# Reading a nanobody interface on the flagellar protein FliT

The surface this nanobody covers is a largely helical face of the flagellar protein FliT from the Stutzerimonas stutzeri group. Its middle is a patch of small and hydrophobic residues beside a tyrosine, and its rim carries aspartates, a glutamate and arginines.

Target sequence: MAYRVFGEKMSLKKQAFAALAQKLRGALNAGEWDAVSSLDHECGTLVASLSDEDATDAGLRAEIDAMATLYEELQLTGRAERERLAAELTRLNQAKQVSRAYGSLG

Starting nanobody: EVQLVESGGGLVQPGGSLRLSCAASGFFLNLQSSGWFRQAPGQEREFVAWITIIGAETYYSDSAKGRFTISRDNAKNTVYLQMNSLKPEDTGVYFCAKGPPGSDRPTGYLSWGQGTQVTVSS

Predicted structure:
Amino acid sequence: MAYRVFGEKMSLKKQAFAALAQKLRGALNAGEWDAVSSLDHECGTLVASLSDEDATDAGLRAEIDAMATLYEELQLTGRAERERLAAELTRLNQAKQVSRAYGSLG
Amino acid sequence: EVQLVESGGGLVQPGGSLRLSCAASGFFLNLQSSGWFRQAPGQEREFVAWITIIGAETYYSDSAKGRFTISRDNAKNTVYLQMNSLKPEDTGVYFCAKGPPGSDRPTGYLSWGQGTQVTVSS
Repeated sequence: MAYRVFGEKMSLKKQAFAALAQKLRGALNAGEWDAVSSLDHECGTLVASLSDEDATDAGLRAEIDAMATLYEELQLTGRAERERLAAELTRLNQAKQVSRAYGSLG
Repeated sequence: EVQLVESGGGLVQPGGSLRLSCAASGFFLNLQSSGWFRQAPGQEREFVAWITIIGAETYYSDSAKGRFTISRDNAKNTVYLQMNSLKPEDTGVYFCAKGPPGSDRPTGYLSWGQGTQVTVSS
């Protein structure tokens, strides 16, 4: 019973990583940032459960590496969106400052 | 994007100690390997210390062995470098780095912080 339960826990952890990676990849591809944020919280909980022994399990290691790859893609996509928004805000602020200056002359 | 922010540098006398911190954001530090490099003026960046995925193993340069200790606090998403018995030749900018997914070695396409200055001088 003990090692059957142990084997099921390791299989469940691998399945949990795979399922979250699939959901996160789907949400990222769809640009669903609310879903990405929710899934990030779930990933944090799962990642917190990792131990040194997990690093040596080849199947789980593969799922961990896939998750790390997804997070790099997530950060690149998220940075691009943040930079787009920041540039838009800068343009709007500069336009507001120019408008204020001309308004005081006119 | 991945952000790595170093802190803890400063001016210290020979024989002194410093603890450098590297706070990571945008990713979970324990899913990838990370560590420290340093660069003196006019020199190439050189490897100092490395910690593997989940922290199973650590590696040190010959000059760091016995004096420096790398560690990680996963709850704070931070990797540390404790530097003891500092020497003038340890002077330089210390950069936090992380490895690409799937790599436990301080090689390949690394991501870098902006660095923190360490000066060992009397």

In the starting model, the binder's CDR1 loop lies across the middle of the patch, around target Val47 and Tyr71. CDR2 covers the edge near target Asp54 and Arg61, while CDR3 forms salt bridges with target Arg61 and Glu72. Residues are numbered sequentially along each chain, without an antibody numbering scheme.

All structures and binding effects here are computed, and only experiments could confirm them. Each trial makes an edit to the best design so far and is judged against that design.

## The central patch and its flanks

The first trial, Phe28Met in CDR1, is expected to reduce affinity. The binder's Phe28 rests against target Cys43, Gly44, Val47 and Tyr71, whereas the methionine variant cannot be placed on the target with confidence. A glycine leaves a flat stretch of helix exposed, and a rigid ring probably covers it better than a flexible chain. The edit is dropped.

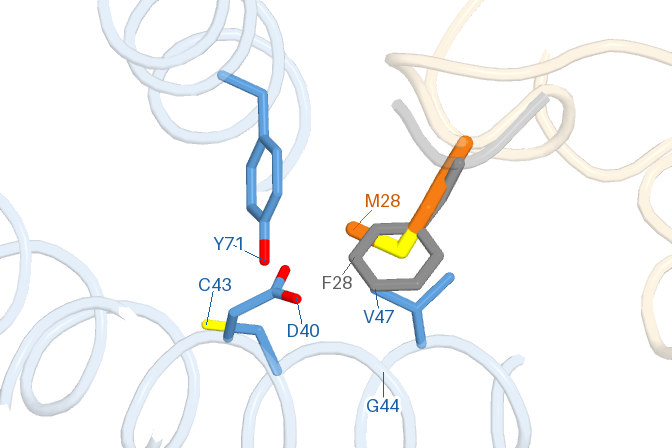
Phe28Met, with the old side chain in gray, the new one in orange, and target residues including Gly44, Val47 and Tyr71 in blue. The close-ups each come from a single predicted structure, whose polar contacts are dashed; a bond that most other predictions lack is treated as absent in the text.

With Leu31Trp, further along CDR1, predicted affinity decreases sharply. The leucine sits against target Val47, Ile64 and Met67, and no reliable complex emerges once it is replaced. The much larger indole may not fit the space between loop and target, so leucine stays.

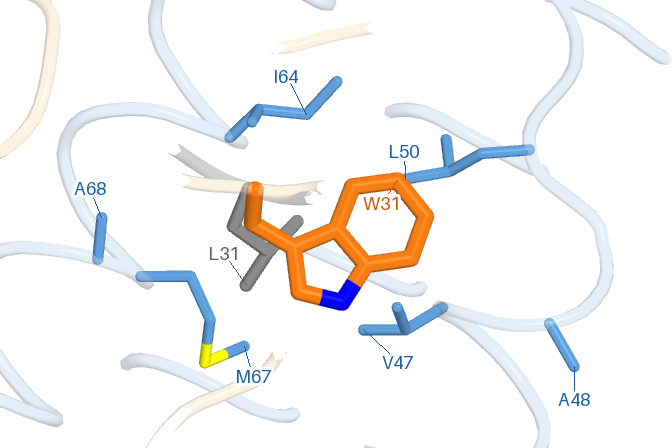
Leu31Trp, overlaid on the earlier design's pose, near target Val47, Ile64 and Met67.

Lys98Arg, at the base of CDR3, is predicted to destabilize the complex and is not kept. The lysine forms a salt bridge with target Glu72. Arginine preserves the charge, but the variant's binding position is uncertain, which suggests that the reach and shape of the charged group matter too.

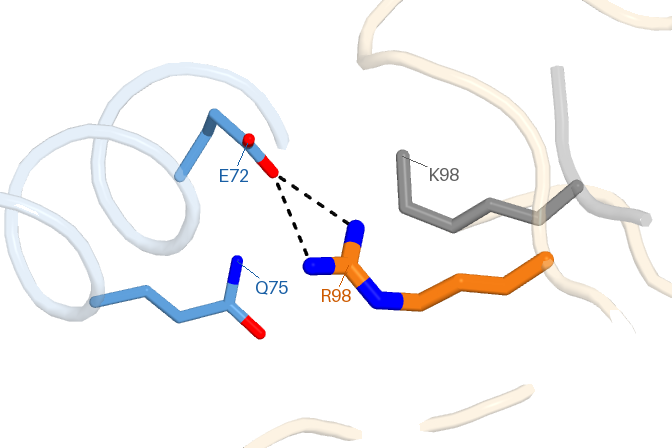
Lys98Arg beside target Glu72 and Gln75.

The CDR2 variant Ile53Leu is predicted to bind more weakly. Isoleucine leans on target Arg61, whose long side chain offers a nonpolar stem as well as a charge. The leucine variant has no dependable pose to inspect, though moving the branch point could plausibly spoil that fit. Isoleucine is retained.

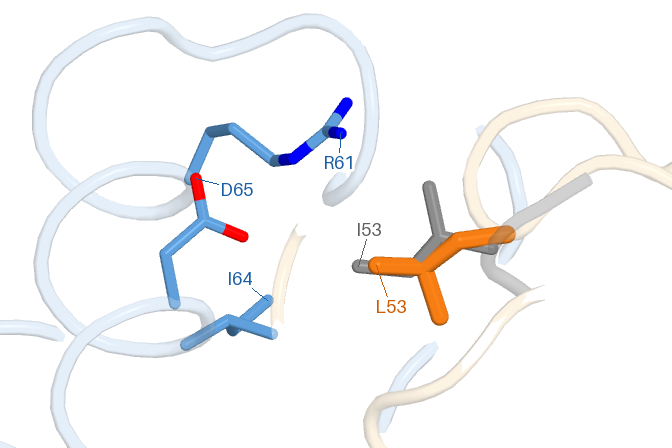
Ile53Leu, superimposed on the earlier design's pose, with target Arg61, Ile64 and Asp65.

Phe28Tyr is expected to enhance affinity. The ring still lies against target Gly44, Val47 and Tyr71, and although the contact with Cys43 drops away, the tyrosine hydrogen-bonds to both the side chain and the backbone of target Asp40. The likely advantage is that a hydroxyl reaches the polar rim while the ring goes on covering the hydrophobic patch. This becomes the best design so far.

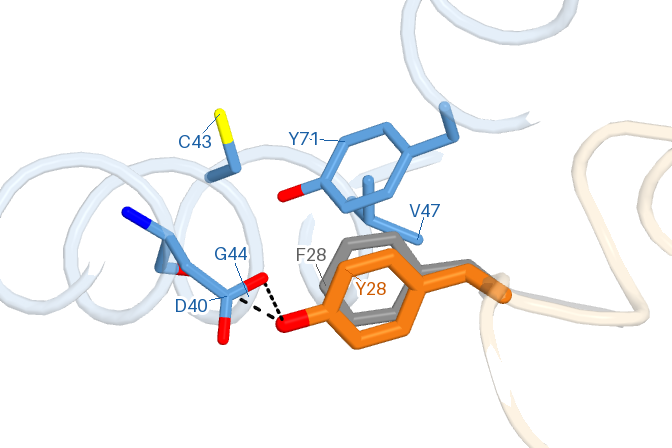
Phe28Tyr among target Asp40, Cys43, Gly44, Val47 and Tyr71.

On that background, Leu31Phe lowers predicted affinity. Leucine's steady partner is now target Val47, while phenylalanine also reaches Phe17, Cys43, Ile64, Met67, Ala68 and Tyr71. The binder's Tyr28 gains packing against target Cys43 and a hydrogen bond to the Gly44 backbone, and the binder's Ile54 loses touch with target Ser51.

The broader contact does not explain the result. The ring may crowd the site or shift the neighboring loops, a reminder that touching more of a target need not mean fitting it better. Leucine stays.

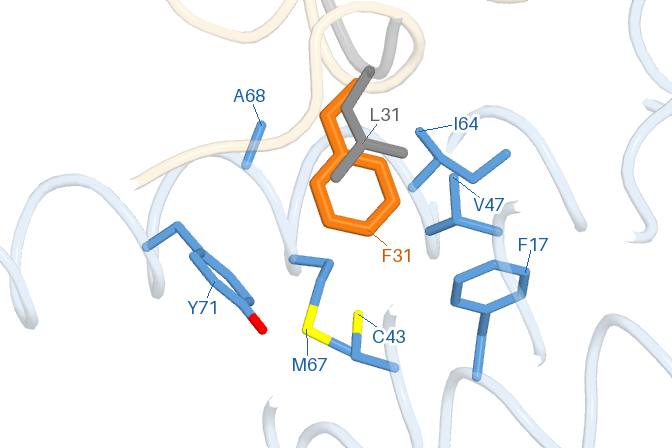
Leu31Phe with surrounding target residues, including Phe17, Val47, Met67 and Tyr71.

## Along CDR1 and out to the CDR2 edge

Phe27Thr is predicted to destabilize the complex considerably. The binder's Phe27 has no consistent contact with the target, so direct contacts cannot explain why the threonine variant lacks a well-defined pose. The ring may instead support the shape of CDR1 from within the nanobody, and it is kept.

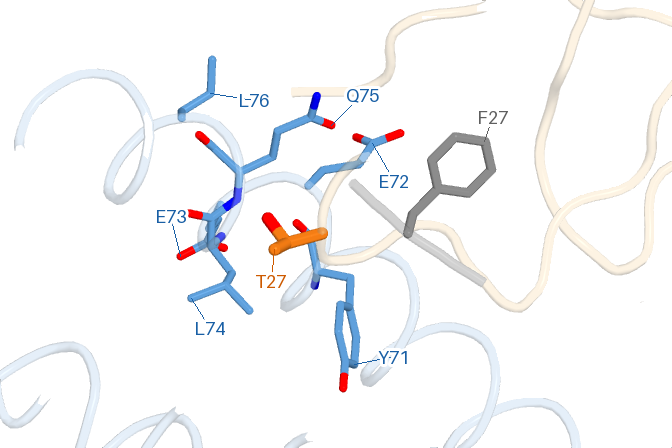
Phe27Thr, laid onto the earlier design's pose, with the target stretch from Tyr71 to Leu76.

In CDR2, Ile54Tyr brings a large decrease in predicted affinity and is discarded. Isoleucine nestles against target Leu50, Ser51, Asp54 and Ala55, where a short loop joins a helix. With tyrosine, the model settles on no convincing arrangement, perhaps because this corner has too little room for a long aromatic side chain.

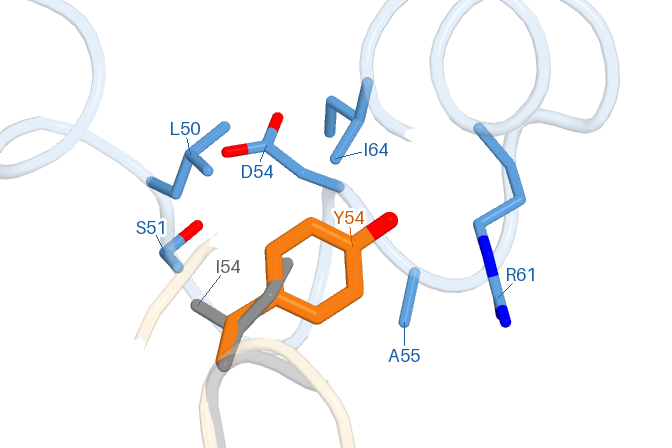
Ile54Tyr near target Leu50, Ser51, Asp54 and Ala55.

Back in CDR1, the Tyr28Thr variant is predicted to bind far more weakly. Tyrosine spans the surface from target Asp40 to Val47 and Tyr71, and without it the binder's placement becomes unreliable. Threonine also carries a hydroxyl, but it is probably too short to reach Asp40 or replace the ring's packing. Tyrosine remains.

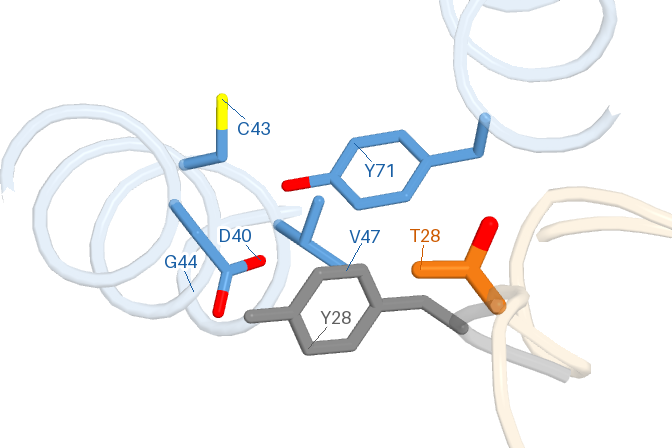
Tyr28Thr, overlaid on the earlier design's pose, facing target Asp40, Gly44, Val47 and Tyr71.

Leu31Tyr is expected to reduce affinity greatly and is set aside. Leucine's contact with target Val47 gives way to a complex too uncertain to interpret. The penalty exceeds that of phenylalanine, possibly because tyrosine adds to the same bulk a hydroxyl that is costly to bury among nonpolar residues.

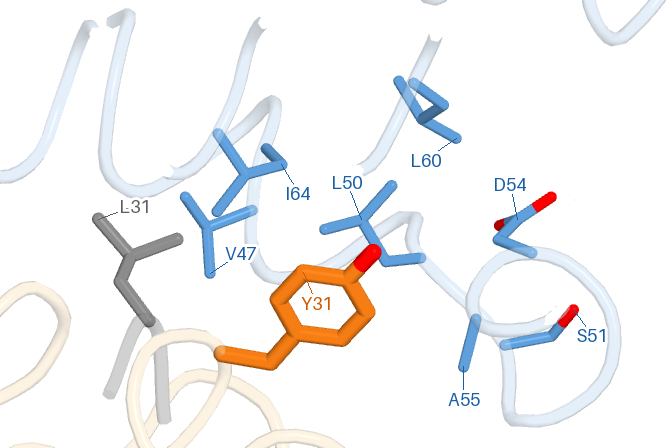
Leu31Tyr with target residues including Val47, Leu50 and Ile64.

Predicted affinity falls steeply with Phe27Ser. As with threonine, there is no steady target contact to lose, yet the variant has no trustworthy bound position. Both small polar replacements fit the idea that the binder's Phe27 braces its own loop, although neither proves it. Phenylalanine stays.

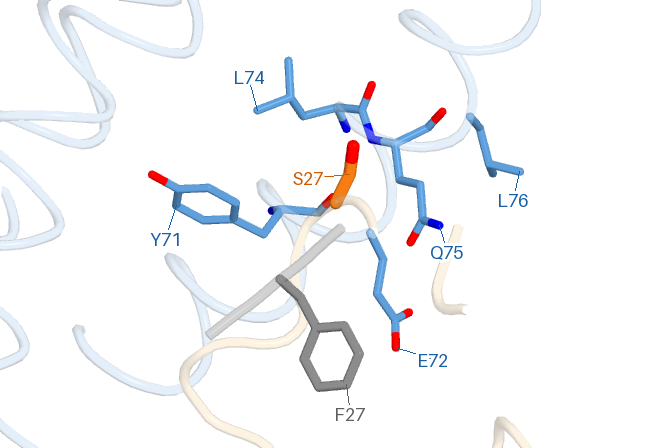
Phe27Ser, superimposed on the earlier design's pose, alongside target Tyr71, Glu72 and Gln75.

Tyr28Lys is predicted to destabilize the complex severely and is not adopted. It removes the ring that covers target Gly44 and Val47, along with the hydroxyl next to Asp40. Lysine could in principle pair with that aspartate, but no credible pose supports this. Opposite charge seems a poor substitute for an aromatic surface here.

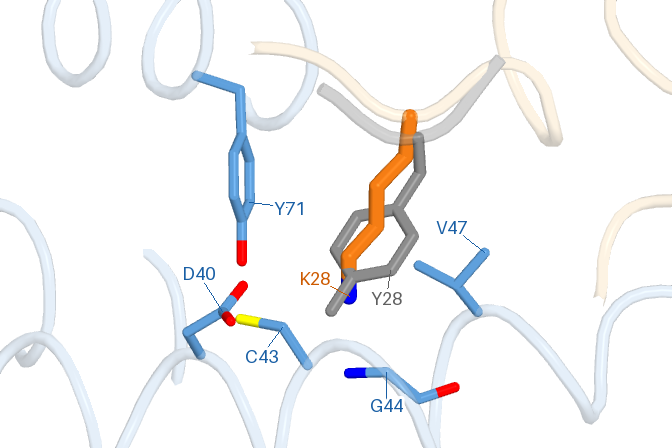
Tyr28Lys, placed on the earlier design's pose, near target Asp40, Gly44 and Val47.

## Facing the target helix from Arg61 to Glu72

In CDR3, Gly102Glu is expected to reduce affinity substantially. The glycine only grazes target Arg61 and Asp65, and the glutamate variant cannot be positioned reliably. Repulsion from Asp65, crowding, or the loss of a backbone shape that glycine allows could each outweigh any attraction to Arg61. Glycine is retained.

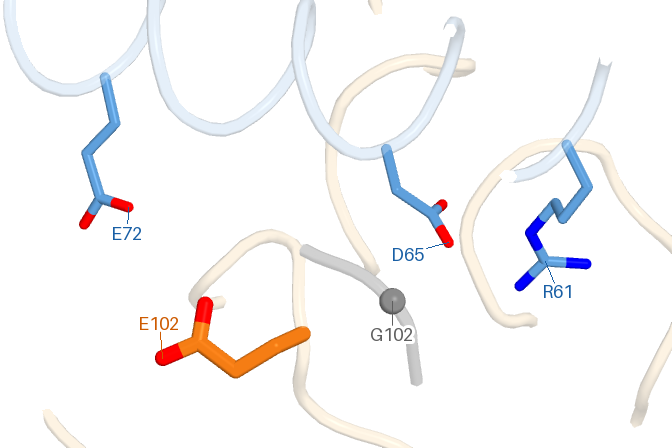
Gly102Glu with target Arg61, Asp65 and Glu72.

The CDR1 variant Leu31Val is predicted to bind much more weakly and is dropped. Leucine reaches target Val47, while the shorter valine yields no clear binding arrangement. Since the larger aromatic residues also fare worse, this position appears to depend on leucine's particular length and shape more than on hydrophobicity alone.

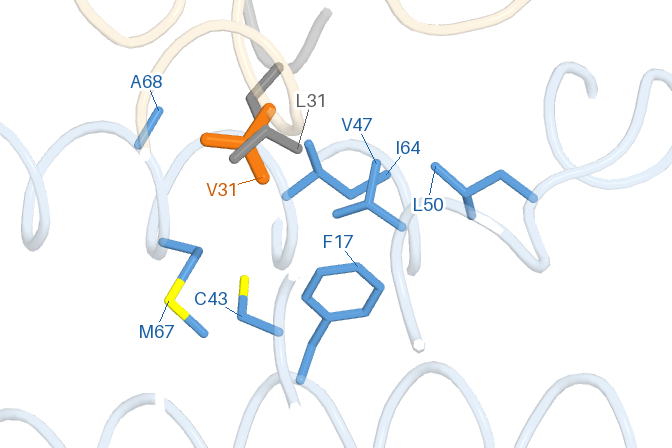
Leu31Val amid target residues including Val47, Ile64, Met67 and Ala68.

With Pro101Ala in CDR3, predicted affinity decreases. Proline presses against target Ala68, Thr69 and Glu72. Alanine holds on to Ala68 and Thr69 but trades the packing against Glu72 for a hydrogen bond from its backbone.

Elsewhere, the binder's Glu1 loses its backbone hydrogen bond to target Gln75, and the binder's Gln32 comes away from target Ala68. Proline's ring probably supplies both contact surface and stiffness that helps seat the binder, and it stays.

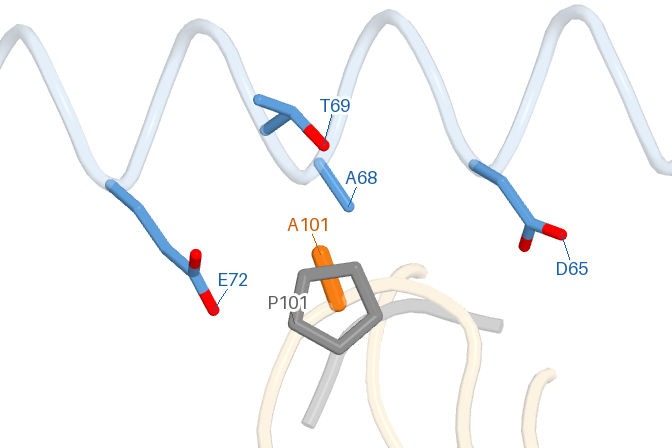
Pro101Ala opposite target Asp65, Ala68, Thr69 and Glu72.

Gln32Leu, in CDR1, causes a large drop in predicted affinity and is not carried forward. In the best design so far, glutamine rests on target Ala68, and the leucine variant gives no firm pose for comparison. Leucine branches closer to the backbone than glutamine does, and that shape may sit awkwardly against the helix.

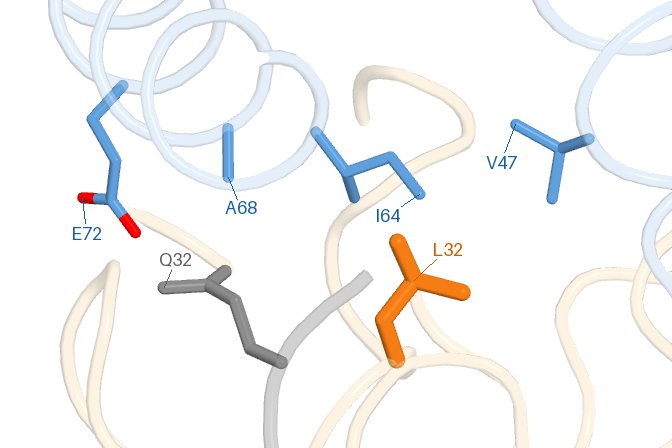
Gln32Leu near target Val47, Ile64, Ala68 and Glu72.

Asn30Gly, in the same loop, is predicted to stabilize the complex. Asparagine only brushes target Val47, and glycine makes similarly faint contact with Val47, Leu50 and Ile64. The larger changes are elsewhere: the binder's Tyr28 gains packing against target Asp40 and Cys43, and its Leu31 against target Met67. Meanwhile, the binder's Ile54 leaves target Leu50 and Ser51, and its Lys98 loses the salt bridge to target Glu72.

Glycine may let CDR1 adopt a shape that seats its main side chains better, by enough to offset those losses. The edit joins Phe28Tyr in the best design so far.

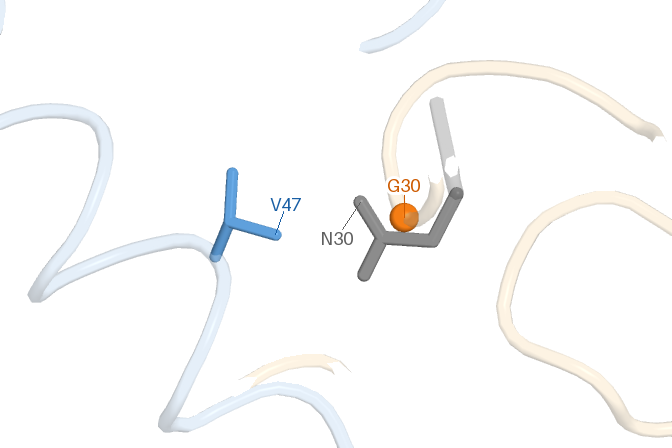
Asn30Gly beside target Val47.

The Gln32Phe variant is predicted to bind more tightly. Phenylalanine keeps glutamine's contact with target Ala68 and extends it to Glu72. The salt bridge between the binder's Lys98 and target Glu72 returns, while the binder's Leu31 loses contact with target Ile64.

A flat ring may lie over the alanine and the nonpolar stem of the glutamate, leaving the carboxylate free to pair with lysine. The contrast with leucine points to shape, though leucine was tried before Asn30Gly and the loop's context may also matter. This edit is kept.

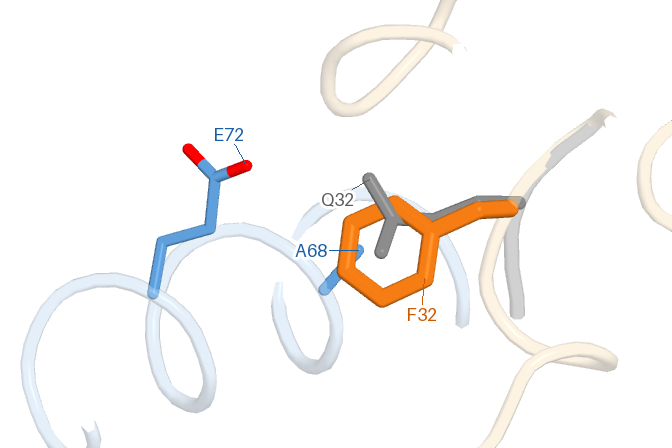
Gln32Phe against target Ala68 and Glu72.

## The interface as a whole

The best design overall is Phe28Tyr/Asn30Gly/Gln32Phe. It is predicted to bind much more tightly than the starting nanobody, and its interface is modelled with confidence.

Final nanobody: EVQLVESGGGLVQPGGSLRLSCAASGFYLGLFSSGWFRQAPGQEREFVAWITIIGAETYYSDSAKGRFTISRDNAKNTVYLQMNSLKPEDTGVYFCAKGPPGSDRPTGYLSWGQGTQVTVSS

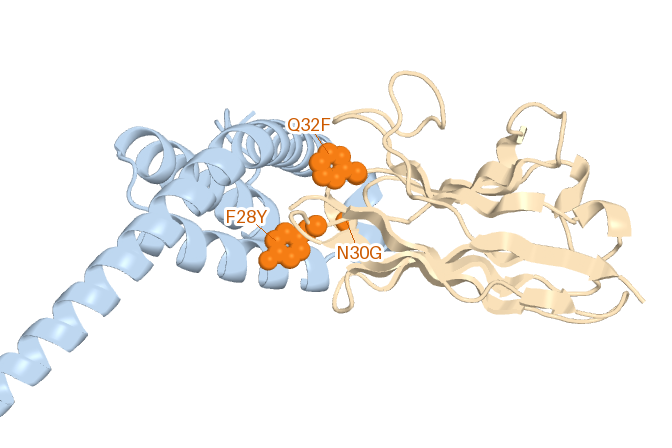
The whole final complex, with the target in pale blue, the binder in pale orange and the side chains that differ from the start as orange spheres.

On this face of FliT, the predictions favor a CDR1 closely fitted to the hydrophobic patch. Binder position 28 does best with an aromatic ring over target Gly44, Val47 and Tyr71, preferably a tyrosine that also hydrogen-bonds to Asp40. Position 31 favors leucine, which ends up against target Val47, Met67, Ala68 and Tyr71, and position 32 favors phenylalanine over target Ala68 and Glu72. The binder's Phe27 and Gly30 are preferred despite making little direct contact, probably for their effect on the loop.

Around that center, the models favor keeping the binder's Ile53 against target Arg61, Ile54 against target Asp54, Ala55 and Ile64, and Pro101 on the helix at target Ala68, Thr69 and Glu72. Salt bridges flank the site, from binder Lys98 to target Glu72 and from binder Asp104 to target Arg61, which also hydrogen-bonds to the backbone of binder Gly102.

The predictions argue against small polar residues at binder position 27, losing the ring at 28, enlarging or shortening 31, and placing leucine at 32, tyrosine at 54, alanine at 101 or glutamate at 102. Even the conservative Ile53Leu and Lys98Arg are expected to cost affinity, so side-chain shape appears to matter here as well as charge and hydrophobicity.